# Designing a minibinder against an Arc family DNA-binding protein

The target was an Arc family DNA-binding protein from Enterobacteriaceae.

Target sequence: MSAYKNSKSQMTTVRIPPGVMEGMATARRRGESNAAFIVRAVRGELARRQSEGLINPLVDSLNVLKRVEEISAEAGDAIRKIASIAATERQRREKCGN

Starting binder: HPSKKDLAEEAKKAVKAFNKAKGEFEEFFKNINKEIEKSKGDPELLEFLKEMKKIVEKEFKELERRAEEALAKL

Predicted starting complex, target first:
Amino acid sequence: MSAYKNSKSQMTTVRIPPGVMEGMATARRRGESNAAFIVRAVRGELARRQSEGLINPLVDSLNVLKRVEEISAEAGDAIRKIASIAATERQRREKCGN
Amino acid sequence: HPSKKDLAEEAKKAVKAFNKAKGEFEEFFKNINKEIEKSKGDPELLEFLKEMKKIVEKEFKELERRAEEALAKL
């Protein structure tokens, strides 16, 4: 393999739909080339995807903690029901004298 | 978008909810042990209270098991 020169950039070729090209021309800043706009847009998309990756682990962790809250609430409901049954039985026995 | 602050707040809520449920179990055990003591002269009531206590002991172990299982996914 022949030695490949390092550069500060690499080239890739893309075909861009005419409507997207027109939108870019309208939305780019004064003095901003199409190339600069594309680089800025790609950097933005990369940052967004990196944030999405960080968001997923946080969402998963929140869901685990909310599951613990649900489990605790269900157990609380069960114990309160059992306590009510026990109280009703004691009250019934007191009333009947048996 | 969720943040580390949101996670810390939810962790506090989860701990609070778990401790609340645990406290209700502990109060039940305190109370039912007193009722078992009072019921030594009524064999049918005594057996009923012992069975209720046994059921609640299983529910408490299940609470701990389910919470640990969920937290293992962290």

Every structure and outcome described here was computed, not measured.

## The target's Arg90 and its hydrophobic surface

The first mutant changed binder glutamate 35 to lysine. Glu35, in the first helix, lay against target Arg90 and formed a salt bridge with it. The substitution was predicted to be strongly deleterious. No reliable binding pose emerged, plausibly because an attraction had become a repulsion between positive charges.

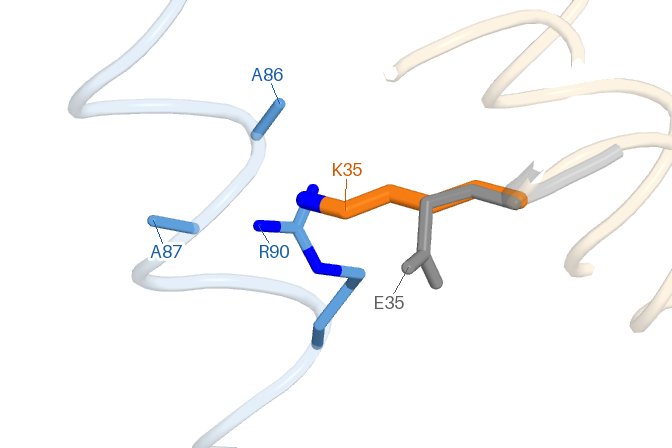
Glutamate 35 to lysine, overlaid on the earlier pose near target Ala86, Ala87 and Arg90, with the old side chain gray, the new one orange and target residues blue. These views use one predicted model apiece and draw its polar contacts as dashes; some don't hold up in repeat predictions, and the text doesn't count them.

The next mutant changed leucine 71 to valine, in the binder's second helix, where leucine rested on target Val68. It was a much poorer predicted binder. Its position on the target was uncertain, but valine is shorter and less favorable in helices, and either property could have mattered.

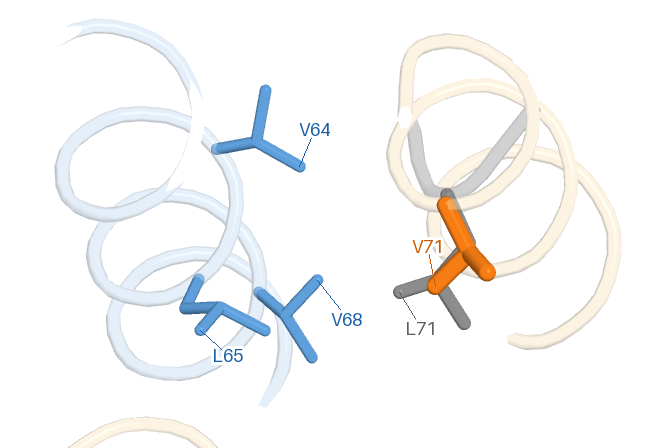
Leucine 71 to valine, with target Val64, Leu65 and Val68.

Changing alanine 11 to leucine enlarged a first-helix residue that only grazed target Leu65. This was predicted to be neutral. The leucine did pack against Leu65, but binder Leu7, Glu10 and Ala14 already surrounded that residue, perhaps leaving little to gain.

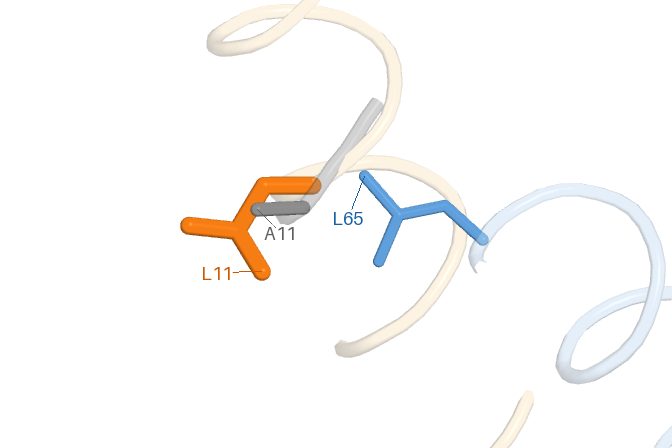
Alanine 11 to leucine, with target Leu65.

At the binder's C-terminus, leucine 74 was changed to isoleucine. The leucine had touched target Ser61 and Val64. The result was a far poorer predicted binder, with no dependable pose. The two residues are equal in size, so isoleucine's branch next to the backbone may have been the difficulty.

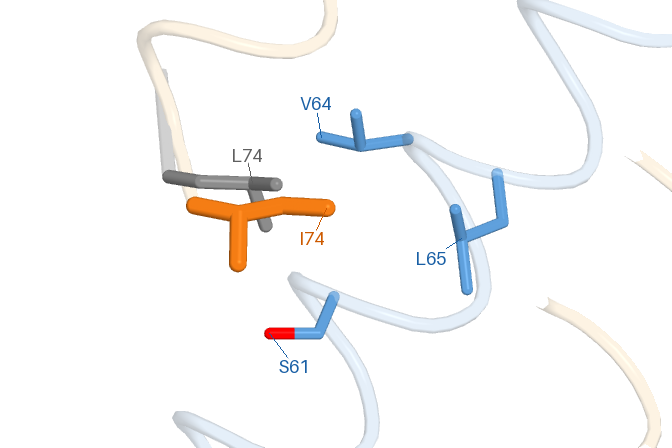
Leucine 74 to isoleucine, with target Ser61, Val64 and Leu65.

## The target's arginines and the middle of its helix

Early in the binder's second helix, leucine 45 was changed to glycine, removing a side chain that leaned on target Arg93. The substitution was predicted to be beneficial, and this mutant became the best design so far. Glycine hardly reached Arg93, and the contacts did not explain the gain.

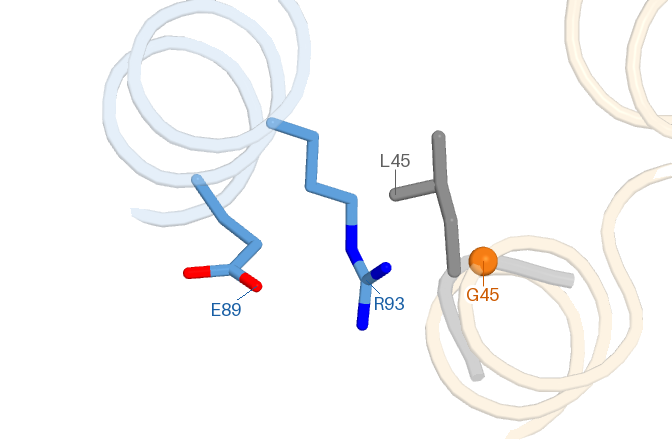
Leucine 45 to glycine, with target Glu89 and Arg93.

With Gly45 in place, glutamate 35 was again changed to lysine. Here Glu35 only brushed target Arg90. The mutant was a much poorer predicted binder and again lacked a trustworthy pose. Charges act over a distance, so repulsion could have mattered even without close contact.

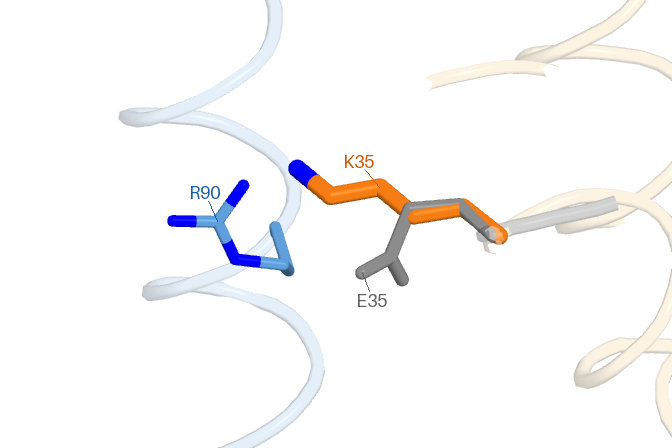
Glutamate 35 to lysine, overlaid on the earlier pose near target Arg90.

Another mutant changed leucine 63 to phenylalanine, where the binder's second helix met target Ile71 and Ala75. It was a better predicted binder and became the best design so far, carrying Gly45 and Phe63. The ring kept both contacts and also reached target Ser72, suggesting that it covered this mostly nonpolar patch more fully.

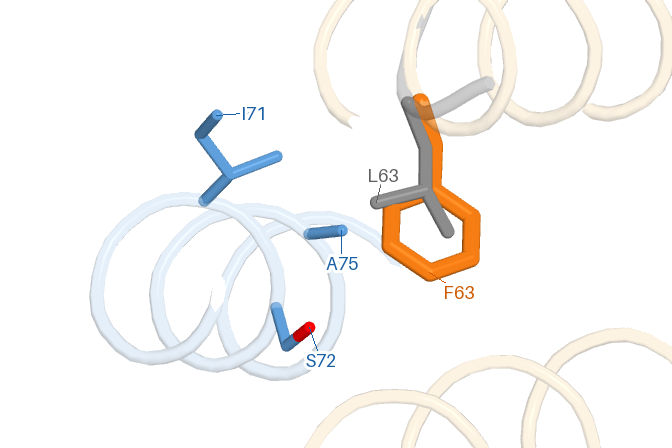
Leucine 63 to phenylalanine, with target Ile71, Ser72 and Ala75.

Glutamate 35 was then changed to lysine in this design, where the glutamate packed against target Arg90. The substitution was predicted to be deleterious, though less severely than before. Lys35 stayed against Arg90, putting like charges together, and binder Glu44 lost its salt bridge to target Arg93. Repulsion was again the likely cause.

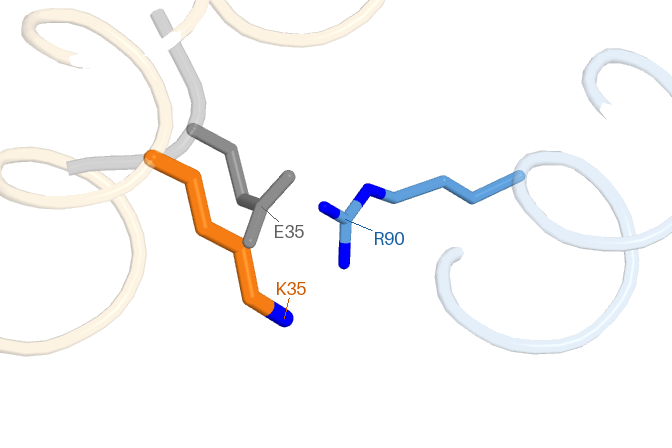
Glutamate 35 to lysine, with target Arg90.

Changing lysine 58 to glutamate reversed a charge in the binder's second helix that had no consistent contact with the target. The predicted effect was neutral. Glutamate made no lasting contact either, which probably explained why its charge mattered so little.

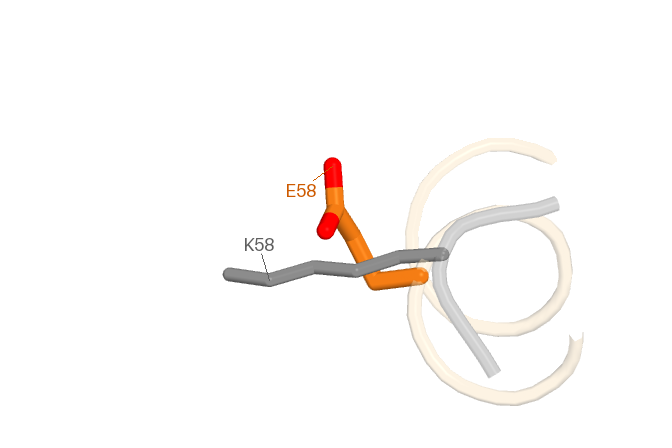
Lysine 58 to glutamate, with no target residue close enough to be drawn.

## The target's Ser72 and the ends of the binder

In the first helix, binder alanine 21 was changed to glycine. Its methyl group had sat against target Ser72. This mutant was a far poorer predicted binder. Glycine scarcely met Ser72, and binder Leu7 lost its packing on target Leu65. The missing methyl and glycine's flexibility may together have loosened the helix's fit.

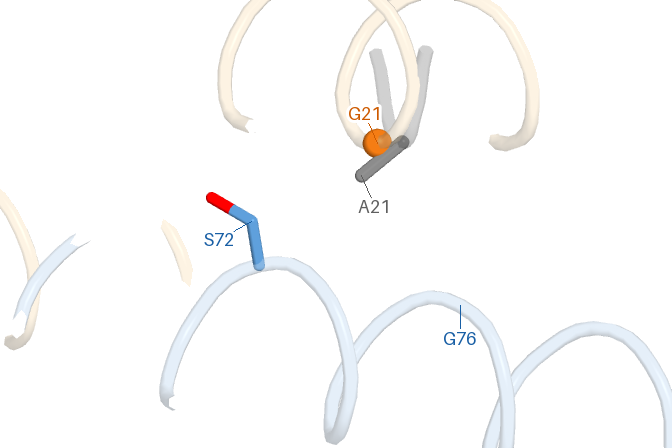
Alanine 21 to glycine, with target Ser72 and Gly76.

Binder leucine 74, which rested on target Ser61 and Val64, was next changed to methionine. Predicted binding was essentially unchanged. Methionine kept Val64 and exchanged Ser61 for target Leu65, so a long, flexible nonpolar chain seemed an adequate replacement. The salt bridge from binder Glu44 to target Arg93 also disappeared, suggesting that it was not essential.

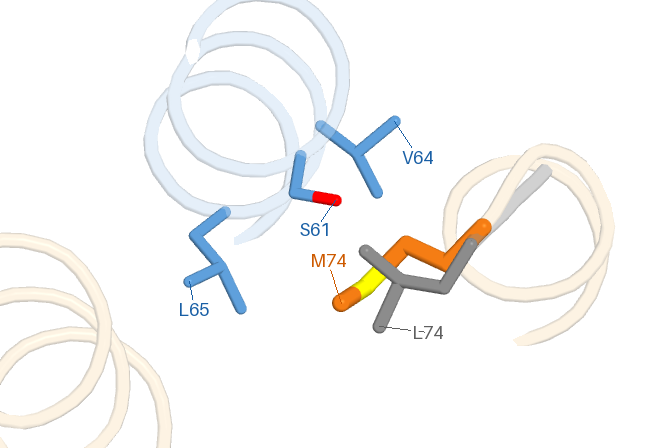
Leucine 74 to methionine, with target Ser61, Val64 and Leu65.

In the binder's N-terminal loop, proline 2 was changed to asparagine. The proline had nestled against target Leu58, Val59 and Leu62. The substitution was predicted to be deleterious. Asparagine held no stable contact, and the Glu44 salt bridge was again absent. A polar amide probably suited this hydrophobic cluster less well than proline's rigid, nonpolar ring.

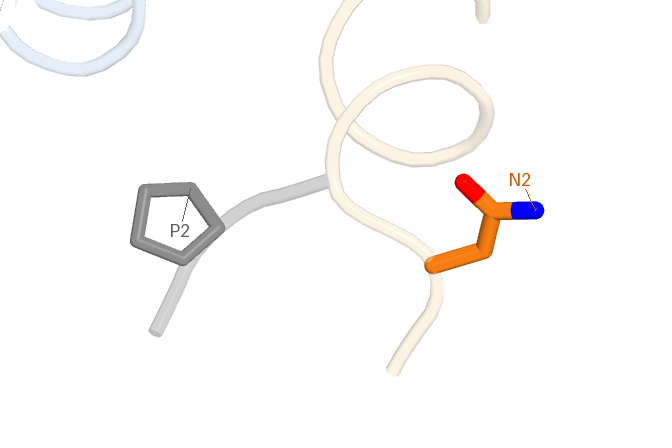
Proline 2 to asparagine, with the old binder overlaid on the new pose and no target residue close enough to be drawn.

Changing glycine 45 to leucine restored the binder's original residue where glycine barely reached target Arg93. The reversal was predicted to be neutral, so Gly45 was kept. Leucine now packed on target Arg90, while binder Asp42 lost its salt bridge to Arg93. Glycine's earlier advantage thus did not clearly persist alongside Phe63.

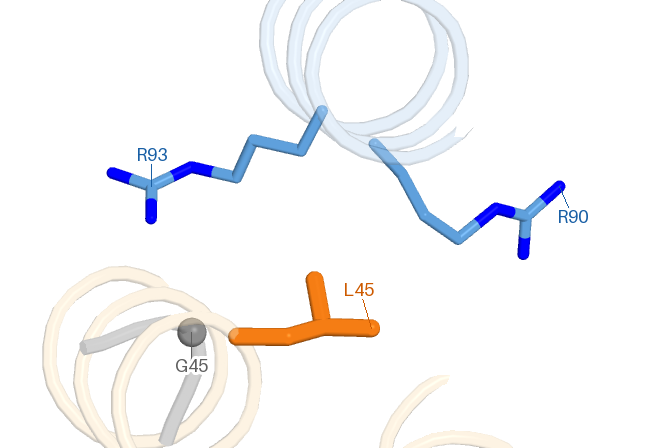
Glycine 45 to leucine, with target Arg90 and Arg93.

A further mutant changed binder leucine 74 to alanine, shortening the side chain that touched target Ser61 and Val64. It was a poorer predicted binder. Alanine retained only Val64, and new packing between binder Ala70 and target Arg67 evidently did not compensate. Taken with isoleucine and methionine, this suggested a need for length without branching beside the backbone.

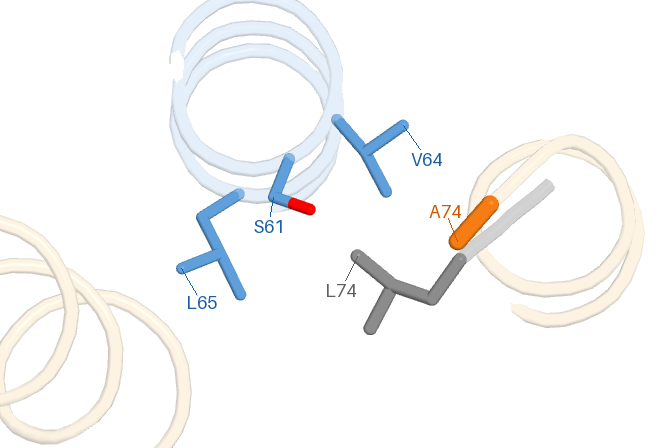
Leucine 74 to alanine, with target Ser61, Val64 and Leu65.

## The central contacts and their flanks

Binder phenylalanine 63, which covered target Ile71, Ser72 and Ala75, was changed to histidine. The substitution was predicted to be strongly deleterious. Histidine touched target Glu74 and Ala75 but left Ile71 and Ser72. Since both leucine and phenylalanine had reached Ile71, the site appeared to need hydrophobic bulk more than a ring as such.

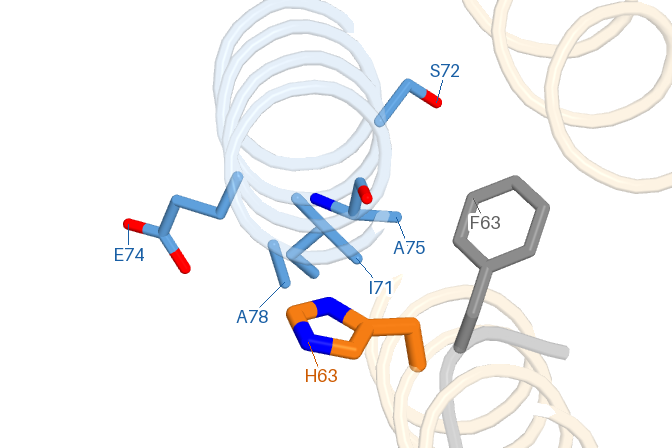
Phenylalanine 63 to histidine, with target Ile71, Ser72, Glu74, Ala75 and Ala78.

In the binder's second helix, leucine 49 was changed to phenylalanine. The leucine had made no regular contact with the target. The mutant was a better predicted binder and became the best design so far, adding Phe49 to Gly45 and Phe63. The ring reached target Glu89 and Arg90, probably lying against the hydrocarbon portions of their side chains. Binder Lys38 gained a salt bridge to target Glu94 and binder Met52 gained packing on target Ile85, while binder Phe48 left target Ala86. These shifts may have contributed too.

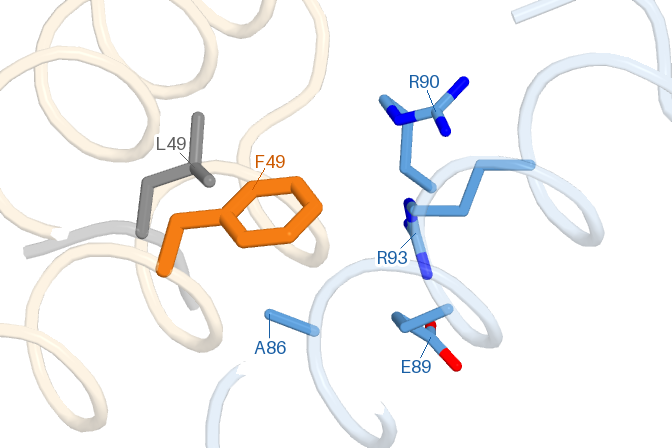
Leucine 49 to phenylalanine, with target Ala86, Glu89, Arg90 and Arg93.

Binder alanine 21, still seated on target Ser72, was then changed to threonine. This was predicted to be neutral. Threonine hydrogen-bonded to the Ser72 backbone and packed on target Ser72, Ala75 and Gly76, but the backbone of binder Phe18 lost its hydrogen bond to Ser72. The gains and the loss may have cancelled.

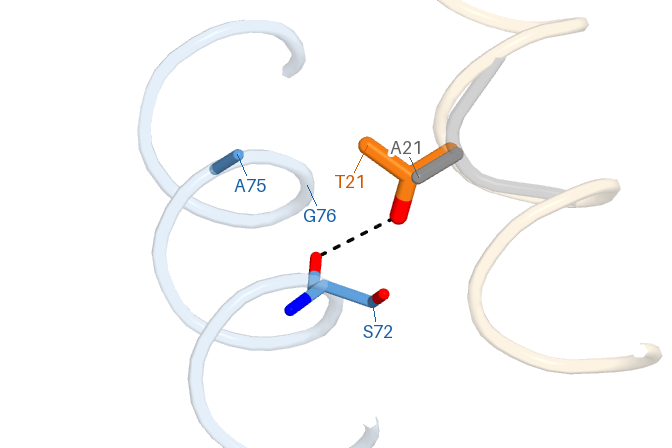
Alanine 21 to threonine, with target Ser72, Ala75 and Gly76.

Changing lysine 4 to glutamate altered a residue near the start of the binder's first helix that just skimmed target Leu58. The mutant was neither a better nor a poorer predicted binder. Glutamate's contact was equally faint, and the uncharged leucine offered neither residue an ionic partner.

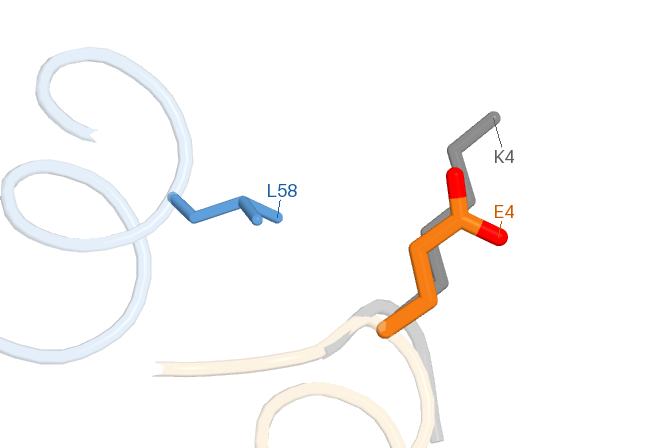
Lysine 4 to glutamate, with target Leu58.

Farther along that helix, binder lysine 13 was changed to alanine. The lysine had only marginal contact with target Glu69. The substitution was predicted to be neutral. Alanine's contact was marginal too, suggesting that the opposite charges had been contributing little.

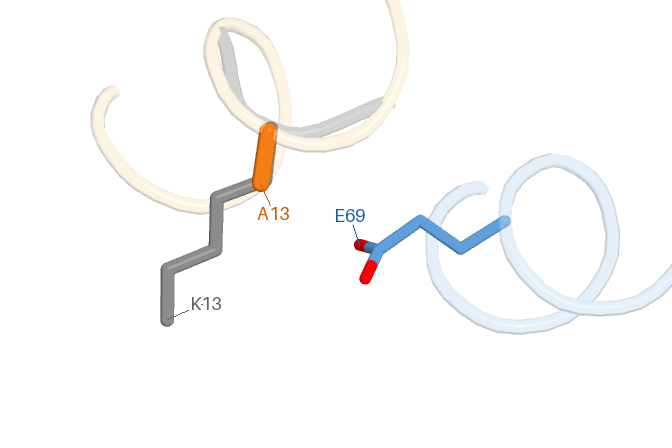
Lysine 13 to alanine, with target Glu69.

## The interface as a whole

The best design overall carried three substitutions: leucine 45 to glycine, leucine 49 to phenylalanine and leucine 63 to phenylalanine. It was a far better predicted binder than the starting design, with a confidently modelled interface.

Final binder: HPSKKDLAEEAKKAVKAFNKAKGEFEEFFKNINKEIEKSKGDPEGLEFFKEMKKIVEKEFKEFERRAEEALAKL

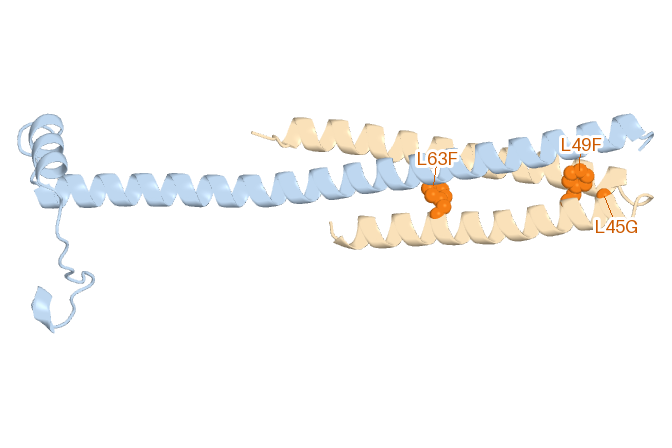
The final complex, with the target pale blue, the binder pale orange and the side chains that differ from the start as orange spheres.

The predictions favored nonpolar packing along the target's helix. At one end, binder Pro2 covered target Leu58, Val59 and Leu62, and leucine at binder position 71 met target Val68. Binder position 74 took leucine or methionine against target Val64. In the middle, binder position 63 did best with phenylalanine over target Ile71, Ser72 and Ala75, while position 21 accepted alanine or threonine against Ser72. Binder Phe25, Phe28, Met52 and Val56 packed around target Ile79 and Ile82, although they were never varied.

At the charged end, the predictions favored glutamate at binder position 35 and phenylalanine at 49, both beside target Arg90. Glycine at binder position 45 helped in only one setting, and the substitutions at 4, 11, 13 and 58 made little difference. The changes the predictions argued against were a positive charge at 35, polar residues at 2 or 63, glycine at 21, valine at 71, and isoleucine or alanine at 74.